# A nanobody interface with ribosomal protein bL9

The target was large ribosomal subunit protein bL9 from the Patescibacteria group: MGRKTLGYTYMKVVLLKDVRDMGRAGSVLDVSDGHGLNMLIPRGLAVLATPAAIKRAEGVKQQSDEKRSVEAKLIEERLSALAETRVSILKKANEQGHLYDAVDAKEIAEEAKLPLEAIKLEKPIKELGSFDIPVAYGENFGSITISIEAE

The starting binder was a nanobody of 126 residues: QVQLVESGGGSVQAGGSLRLSCAASGNISSFNSVGWFRQAPGKEREGVAALSIRYDVIYYADSVKGRFTVSLDNAKNTVYLQMNSLKPEDTALYYCAATTRSGFGDLIEVERYDYWGQGTQVTVSA

Predicted complex (target, then binder):
């Protein structure tokens, strides 16, 4: 593969689980031999991509795709509900309205009851106010309004 | 602020080869992943191949496995797509894309990518 000409070799693996920044369960990936043999396979995150493993992975990926489709529908419904109400987060702030603890994507996801990966926040929010936060999950795109208010 | 510029497109007969380049204006190693996407007339943009820079992991679409190869040259801030055994079905506008975001999902999912080039046309005649 492309990295072989640079002194590295790749092996093919099938993911058993969703792995952040790599892929979804059932995906077949080219990974470095070291990463595959020393991390992914020993930790139960992947198996060697034999023909049998690839065939089984097709079913796993189909089930994962179906589950993700159901999740996307639920998120669409959640976003519609949130458009009618605001999400309020109470935070301690100084006299200028600056937060002692910034609001990050994790806190927004928890309060809005959305997956963390759907929240497209570039920087943590450090002040009180009303903010429109981009949201994207699968084919669902939009925004939610978050009110950060003083305790 | 980050710019991606594709080059290397053109017309070729079926069975031929082309090598696409994607030059980045910023440090390409700062991205989480970089990938190649394509859009044929009347079709939706689809992922072709992508590289996770953080984990050195490559994902190829089934339609290009064994024919296309992604490589990265950090010194030149350039990602390459070597396309061999080209078929008329490979005719499309090819885009380079990158993302700094971490997340779940396959590396070739369009939704992961925030930075896009203007595209380079590849035309494969029978």
């Amino acid at each position: 593969m492309g990295r072989k000409t640079l002194g590295y070799t790749y092996m093919k693996v099938v993911l058993l689980k969703d792995v952040r920044d790599m892929g979804r369960a059932g995906s077949v990936l080219d990974v470095s031999d070291g990463h595959g043999l020393n991390m992914l396979i020993p930790r139960g995150l992947a198996v060697l991509a034999t023909p049998a493993a690839i065939k089984r992975a097709e079913g796993v990926k189909q089930q994962s795709d179906e589950k993700r489709s159901v999740e996307a529908k639920l998120i669409e419904e959640r976003l519609s509900a949130l458009a009618e109400t605001r999400v309020s987060i109470l935070k301690k702030a100084n006299e200028q309205g600056h937060l002692y603890d910034a609001v990050d994507a994790k806190e927004i996801a928890e309060e809005a009851k959305l997956p963390l990966e759907a929240i497209k926040l570039e920087k943590p929010i450090k002040e009180l106010g009303s903010f429109d936060i981009p949201v994207a999950y699968g084919e669902n795109f939009g925004s939610i309004t978050i009110s950060i208010e003083a305790e | 602020q980050v710019q991606l510029v594709e080059s290397g497109g053109g017309s070729v007969q079926a069975g031929g080869s082309l090598r696409l380049s994607c030059a980045a204006s910023g440090n390409i190693s700062s991205f989480n992943s970089v990938g190649w996407f394509r859009q044929a007339p009347g079709k939706e943009r689809e992922g072709v191949a992508a590289l996770s820079i953080r984990y050195d992991v490559i994902y190829y679409a089934d339609s290009v496995k064994g024919r296309f190869t992604v490589s990265l040259d950090n010194a030149k801030n350039t990602v390459y797509l070597q396309m061999n055994s080209l078929k008329p079905e490979d005719t499309a506008l090819y885009y380079c894309a990158a993302t700094t975001r971490s997340g779940f999902g396959d590396l070739i999912e369009v939704e992961r990518y925030d930075y896009w080039g203007q595209g380079t046309q590849v035309t494969v005649s029978a």

Numbering is sequential along each chain and follows no antibody scheme. All structures were computed rather than measured, so every effect on binding is a prediction.

The site centered on a target loop running from Arg20 to Arg24, where Asp21 met all three of the nanobody's binding loops, CDR1, CDR2 and CDR3. Beside it, target Met22, Leu29 and Val31 offered CDR2 a hydrophobic patch, while target Arg24 and Lys61 presented positive charges to CDR3. Each trial mutated the current lead, the best binder so far, beginning with the starting design.

## The middle of CDR3 and the CDR2 contact surface

Trial 1 changed Gly103 to His and Phe104 to Asn. With both in place, the binder was predicted to bind about the same, and the current lead stayed. His103 kept the backbone hydrogen bonds to target Asp21. Phe104 had packed against target Asp18, Val19 and Arg20, whereas Asn104 only grazed Arg20. The ring may have contributed little, or a new salt bridge from binder Glu109 to target Arg68 may have compensated.

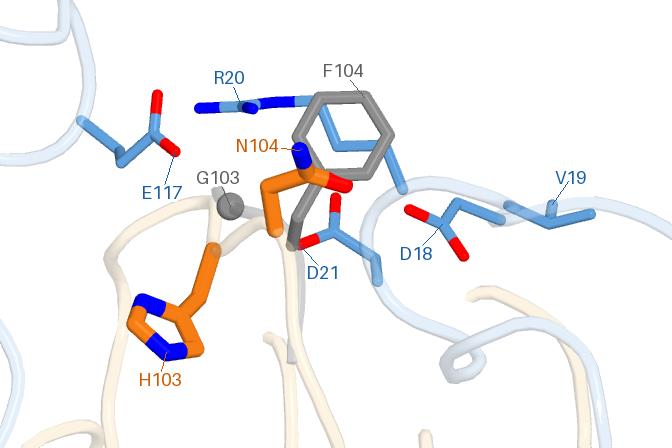
Phe104 to Asn and Gly103 to His, with old side chains gray, new ones orange, and target residues, including Asp18 through Asp21, blue. In every panel, a dashed line is a polar contact in that particular model; the discussion ignores those that don't recur across predictions.

Trial 2 combined Val57 to Ala, Tyr59 to Ile and Asp106 to Ser. The predicted effect was unfavorable. Val57 had covered the hydrophobic patch, Tyr59 had rested on target Leu29, and Asp106 had formed a salt bridge with target Lys61. The variant could not be placed reliably, so lost packing and lost charge are only likely explanations.

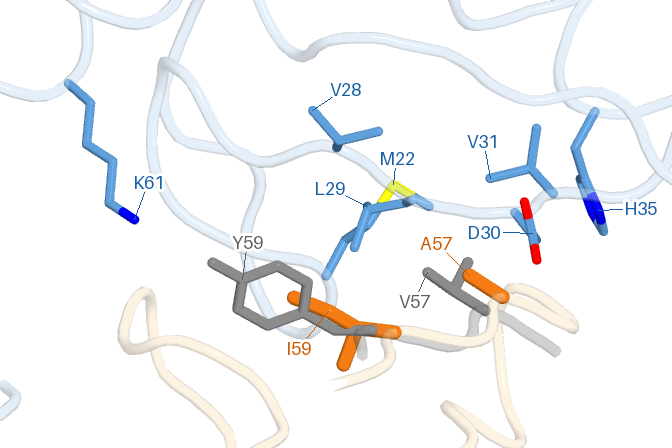
Val57 to Ala and Tyr59 to Ile beside target Met22, Leu29 and Val31.

Consider trial 3: Asp56 to Gln, Tyr59 to Leu, Phe104 to Ile and Asp106 to Gly. These were predicted to hurt binding greatly, and no dependable complex emerged. Asp56 had hydrogen-bonded to target Tyr10, and Asp106 to target Ser27 and the Arg24 backbone. Glycine could not replace those side-chain bonds at 106, although any of the four mutations could have contributed.

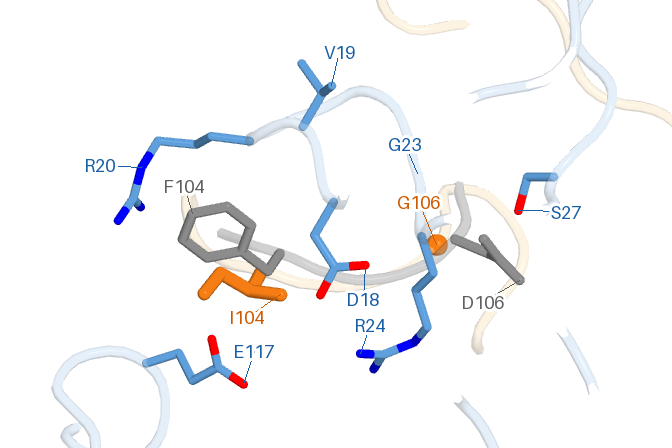
Phe104 to Ile and Asp106 to Gly, overlaid on the earlier pose, near target Arg20, Arg24 and Ser27.

With Val57 to Leu and Gly105 to Glu in place, the trial 4 binder was predicted to bind far worse. Its placement was uncertain. Leucine preserved valine's hydrophobic character but may have fitted the patch poorly. Gly105 had lightly touched target Met22, Gly23 and Arg24, where there may have been little room for a side chain.

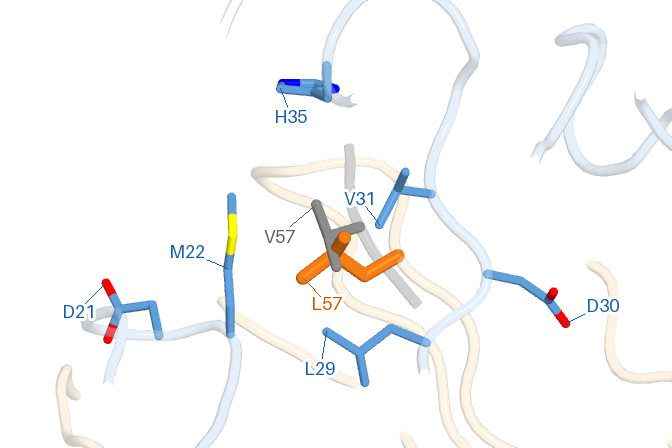
Val57 to Leu among target Met22, Leu29 and Val31.

Trial 5 introduced Ser52 to Tyr, Val57 to Tyr, Tyr59 to Thr and Leu107 to Pro. The computed effect was strongly unfavorable, with no convincing binding arrangement. Ser52 had brushed target Asp21, and the other three had packed on the hydrophobic patch. Two new rings could have crowded the interface, while proline could have distorted CDR3.

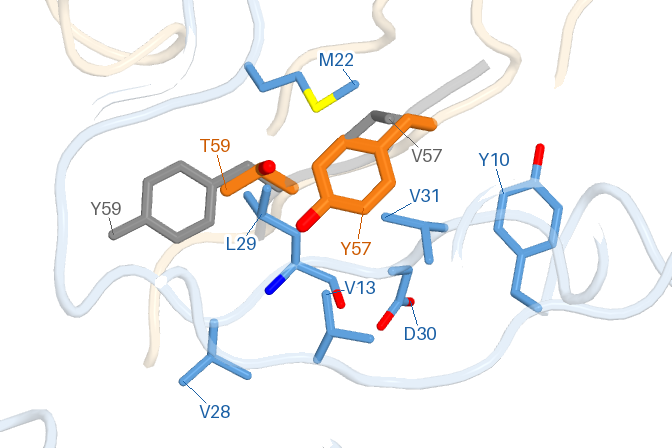
Val57 to Tyr and Tyr59 to Thr, overlaid on the earlier pose, near target Met22, Leu29 and Val31.

## The polar contacts around the hydrophobic patch

Trial 6 brought Ser102 to Asn, Gly105 to Ala, Asp106 to Asn and Arg112 to Thr. The set was predicted to weaken binding sharply. Ser102 had hydrogen-bonded to target Arg20 and Asp21, while binder Asp106 and Arg112 had paired with target Lys61 and Asp21, respectively. Removing the charges behind both salt bridges was plausibly costly, but the new contacts could not be established.

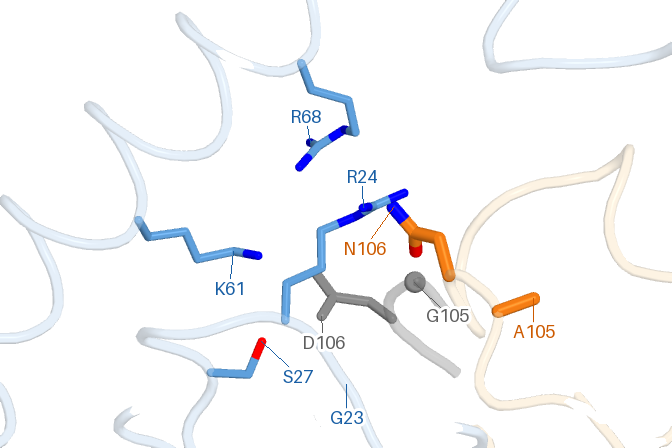
Asp106 to Asn and Gly105 to Ala, overlaid on the earlier pose, near target Arg24, Ser27 and Lys61.

With Asn32 to Tyr, Arg54 to Asn, Val57 to Trp and Asp106 to Glu, the trial 7 binder was expected to bind worse. Its orientation remained unresolved. Asn32 in CDR1 had hydrogen-bonded to target Asp21, which binder Arg54 scarcely reached. Glutamate retained the charge at 106, so the bulky rings at 32 and 57 were reasonable suspects, though neither was tested alone.

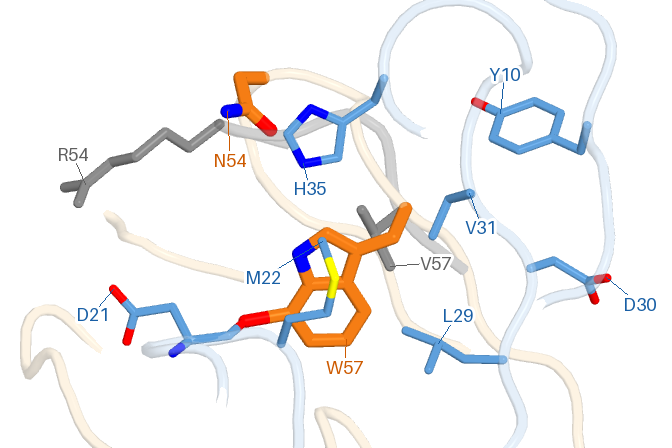
Val57 to Trp and Arg54 to Asn beside target Asp21, Met22 and Val31.

Trial 8 changed Ser102 to Ala, Gly105 to Leu and Asp106 to Asn. The modeled effect was strongly unfavorable, and the complex was too uncertain to interpret. The mutations removed a hydroxyl facing target Arg20 and Asp21, added bulk beside that loop, and neutralized the partner of target Lys61. Each could have mattered.

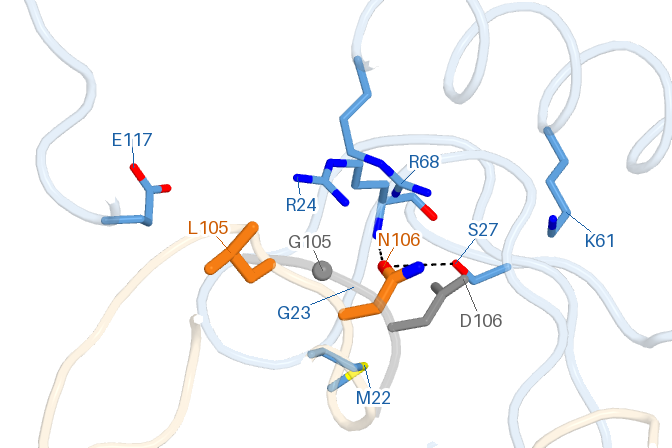
Asp106 to Asn and Gly105 to Leu near target Gly23, Arg24 and Lys61.

Take trial 9: Asp56 to Lys, Val57 to His and Ile58 to Asn. These were predicted to hurt binding severely, leaving no trustworthy placement. Asp56 and Ile58 had packed against target Tyr10, and the Ile58 backbone had bonded to that of target Asp30. Reversing a charge and making two hydrophobic residues polar probably spoiled the fit of this CDR2 segment.

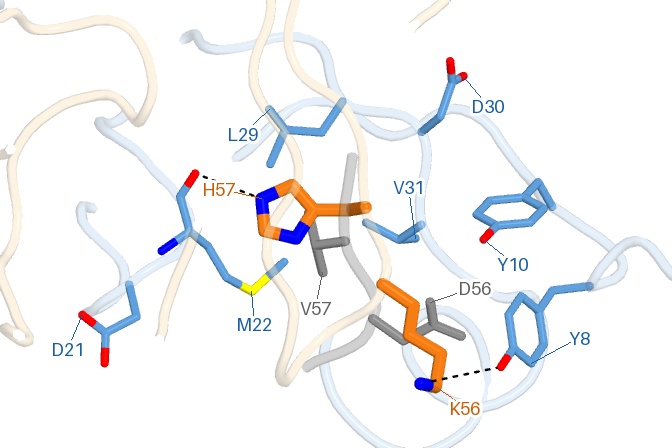
Val57 to His and Asp56 to Lys near target Tyr10, Met22 and Leu29.

With Asn32 to Ser, Gly105 to Val and Asp106 to Glu, the trial 10 binder was predicted to bind far worse, again without a clear geometry. Serine may have been too short to reach target Asp21 as asparagine had. Every replacement of Gly105 had accompanied a large loss, suggesting a need for glycine's size or flexibility, although other mutations were always present.

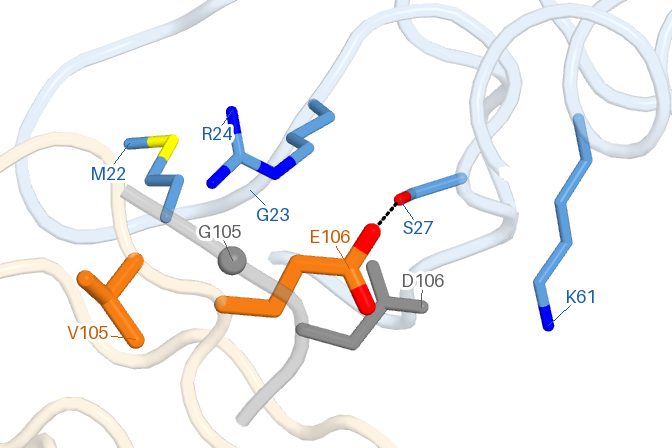
Asp106 to Glu and Gly105 to Val near target Met22, Gly23 and Arg24.

## CDR3 and the residues surrounding target Asp21

Trial 11 combined Asn32 to Ile, Arg101 to Leu and Phe104 to Gly. The predicted effect was strongly favorable, and this variant became the current lead. Arg101 had only skimmed target Asp21, but Leu101 packed against a second surface, formed by target Lys120, Glu122 and Pro134. Leucine can lie against the hydrocarbon portions of charged side chains without repelling lysine as arginine would.

Gly104 exchanged the ring's packing for a backbone hydrogen bond to target Glu117, and binder Ser102 gained backbone bonds to target Arg20 and Leu121. Ile32 still touched target Asp21 but lost the hydrogen bond. Together, the mutations apparently let CDR3 engage both surfaces.

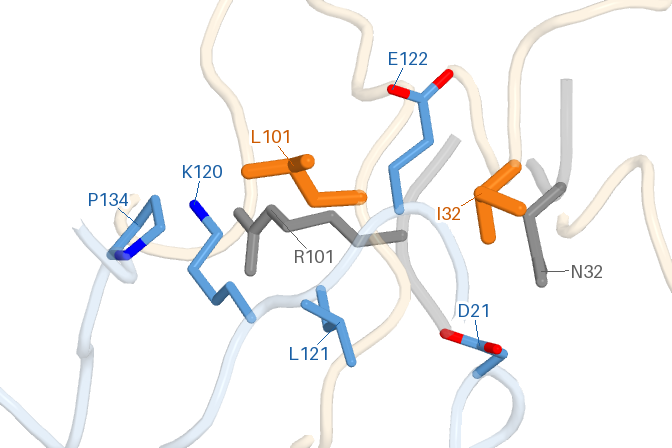
Arg101 to Leu and Asn32 to Ile with target Asp21, Lys120, Glu122 and Pro134.

Trial 12 paired Val57 to Trp with Ser102 to Arg. The pair was predicted to damage binding greatly and gave no reliable complex. Val57 had sat on the hydrophobic patch, and Ser102 had linked target Arg20, Asp21 and Leu121. Either position may have been too confined for so large a replacement.

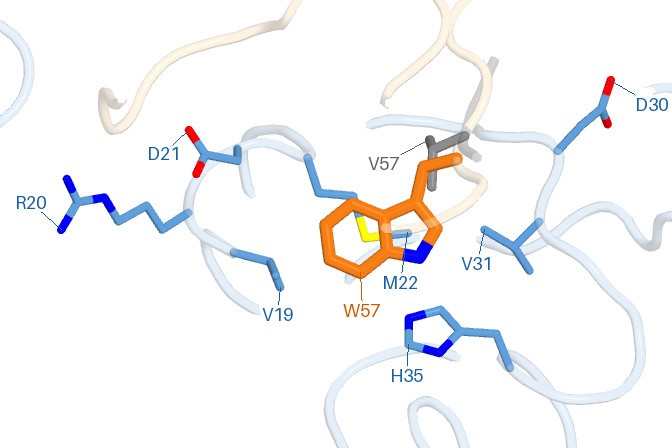
Val57 to Trp near target Met22, Asp30 and Val31.

With Ile32 to Asn and Asp106 to Glu, the trial 13 binder was predicted to bind better and became the current lead. Asn32 restored the hydrogen bond to target Asp21, suggesting that the earlier gain had not required isoleucine. Glu106 formed a salt bridge with target Arg24, while binder Glu109 lost its own. Aspartate's links to target Ser27 and Lys61 also disappeared, so the contacts did not show which mutation helped.

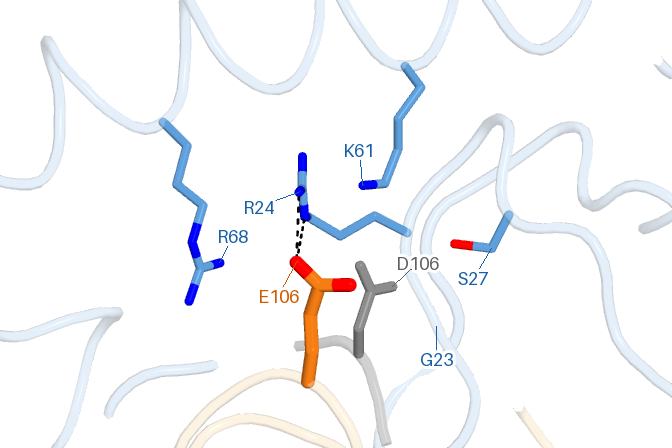
Asp106 to Glu beside target Arg24, Ser27 and Lys61.

Trial 14 introduced Leu51 to Glu, Ser52 to Asn, Gly103 to Ser and Glu111 to Gly. The computed effect was favorable, and all four entered the current lead. Asn52 kept a hydrogen bond to the target Asp21 backbone and added packing there. Ser103 recovered a backbone bond to Asp21 lost in trial 13 and also touched target Lys120.

Gly111 gave up packing on target Phe141 but retained its backbone bond to Lys120, and Glu51 hardly reached target Tyr10. Elsewhere, binder Tyr59 and Glu106 gained hydrogen bonds to target Lys61 and Ser27, respectively. Several small adjustments may have added up.

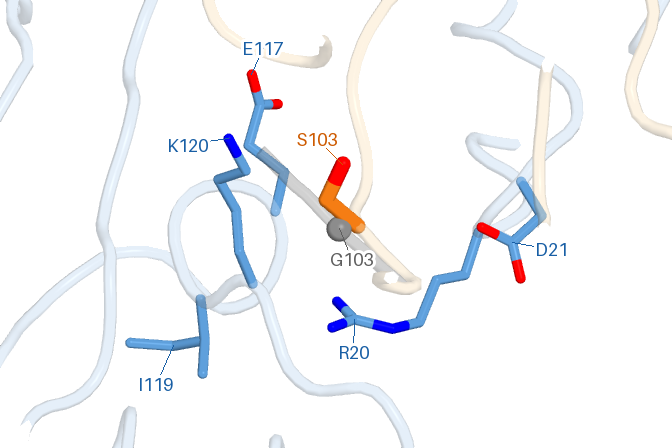
Gly103 to Ser with target Arg20, Asp21 and Lys120.

## The flanks of CDR3 and the neighboring CDR2 loop

Consider trial 15: Asn52 to Ser, Tyr55 to Phe and Leu101 to Arg. These were predicted to hurt binding greatly. Ser52 lost packing on target Asp21, and Phe55 lacked the earlier backbone bond to target His35. Arg101 hydrogen-bonded to the target backbone at Leu116, Glu117 and Ile119, but abandoned leucine's contacts and brought positive charge near target Lys120. The new bonds apparently could not offset the combined losses.

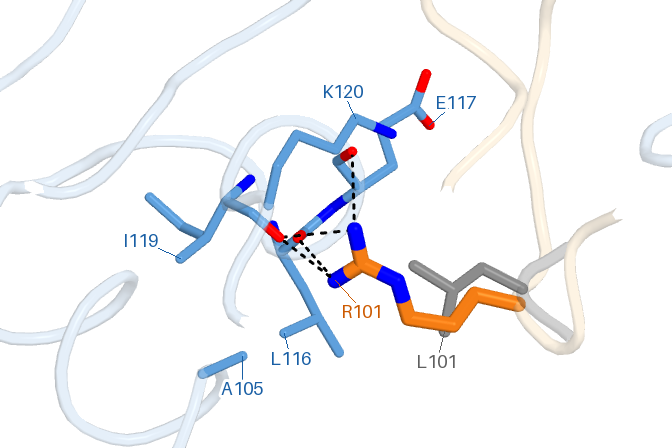
Leu101 to Arg, with the old binder overlaid on the new pose, near target Glu117, Ile119 and Lys120.

With Ser102 to Arg and Gly111 to Ala, the trial 16 binder was expected to bind far worse. Both positions kept their backbone bonds. Arg102 replaced serine's side-chain hydrogen bonds to target Arg20 and Asp21 with a salt bridge to Asp21, and binder Leu101 lost contact with target Leu121. These modest changes did not readily explain so large a decline.

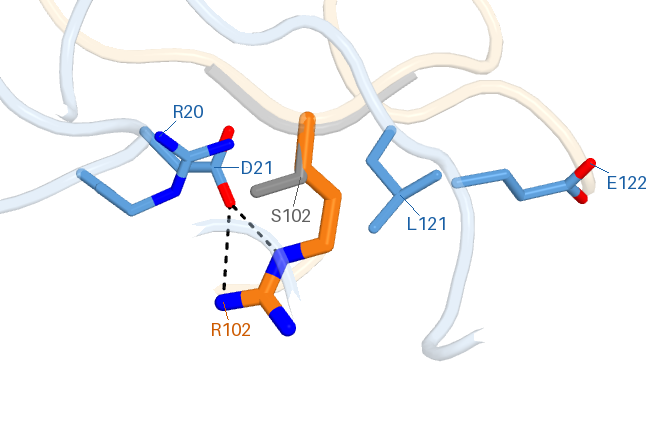
Ser102 to Arg among target Arg20, Asp21, Leu121 and Glu122.

Trial 17 changed Ser103 to Gly, Gly104 to Phe, Glu106 to Asp and Gly111 to Glu. The predicted effect of these reversions was strongly unfavorable. Gly103 lost packing on target Lys120, and Asp106 lacked the salt bridge to target Arg24. Phe104 returned to target Val19 and Arg20, giving up the backbone bond to Glu117. Glu111 gained contacts, including a salt bridge to target Arg68, but approached the like-charged target Glu117. Leu101 remained, so it seemed to need a suitable loop around it.

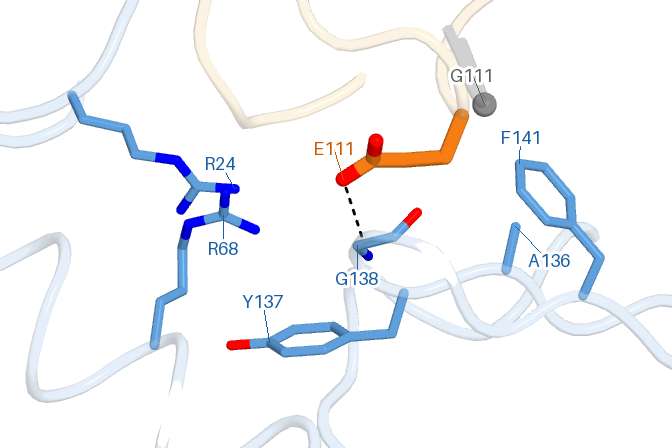
Gly111 to Glu near target Arg68, Ala136, Gly138 and Phe141.

Take trial 18: Asn52 to Asp, Tyr55 to His and Gly111 to Asp. These were predicted to weaken binding sharply, and the variant's position was uncertain. Asn52 and Tyr55 had both packed on target Asp21, which a new carboxylate at 52 might repel. Histidine may also have covered target Met22 less well, and Asp111 added charge where a backbone bond to target Lys120 had sufficed.

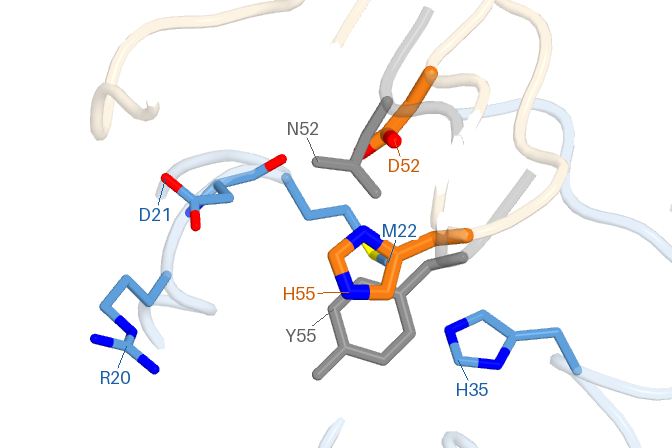
Tyr55 to His and Asn52 to Asp near target Asp21, Met22 and His35.

## The whole interface

The best design came from trial 14 and was predicted to bind far better than the start, with a confidently modeled interface. It carried Leu51 to Glu, Ser52 to Asn, Arg101 to Leu, Gly103 to Ser, Phe104 to Gly, Asp106 to Glu and Glu111 to Gly.

Its sequence was: QVQLVESGGGSVQAGGSLRLSCAASGNISSFNSVGWFRQAPGKEREGVAAENIRYDVIYYADSVKGRFTVSLDNAKNTVYLQMNSLKPEDTALYYCAATTLSSGGELIEVGRYDYWGQGTQVTVSA

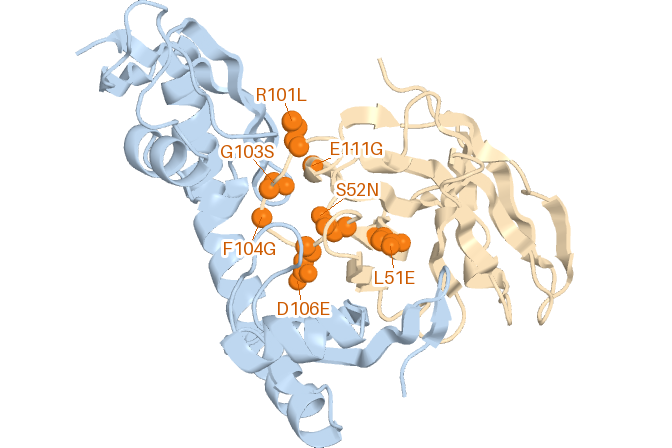
The final complex, with the target pale blue, the binder pale orange, and side chains differing from the start as orange spheres.

Because mutations always came in groups, the preferences at individual positions are inferences. The predictions favored surrounding target Asp21 with polar partners: binder Asn32, Asn52, Ser102, the Ser103 backbone and positively charged Arg112. They favored compact Val57, supported by Tyr55, Tyr59 and Leu107, on the hydrophobic patch, and Asp56 and Ile58 against target Tyr10. In CDR3, they favored hydrophobic Leu101 and small residues at 102 through 105 and at 111, allowing backbone bonds to target Glu117, Lys120 and Leu121. An acid at binder position 106 suited target Arg24 and Lys61.

The predictions disfavored combinations that replaced Val57 or Gly105, removed the negative charge at 106, or introduced arginine at 101 or 102, even when that arginine made new hydrogen bonds or a salt bridge.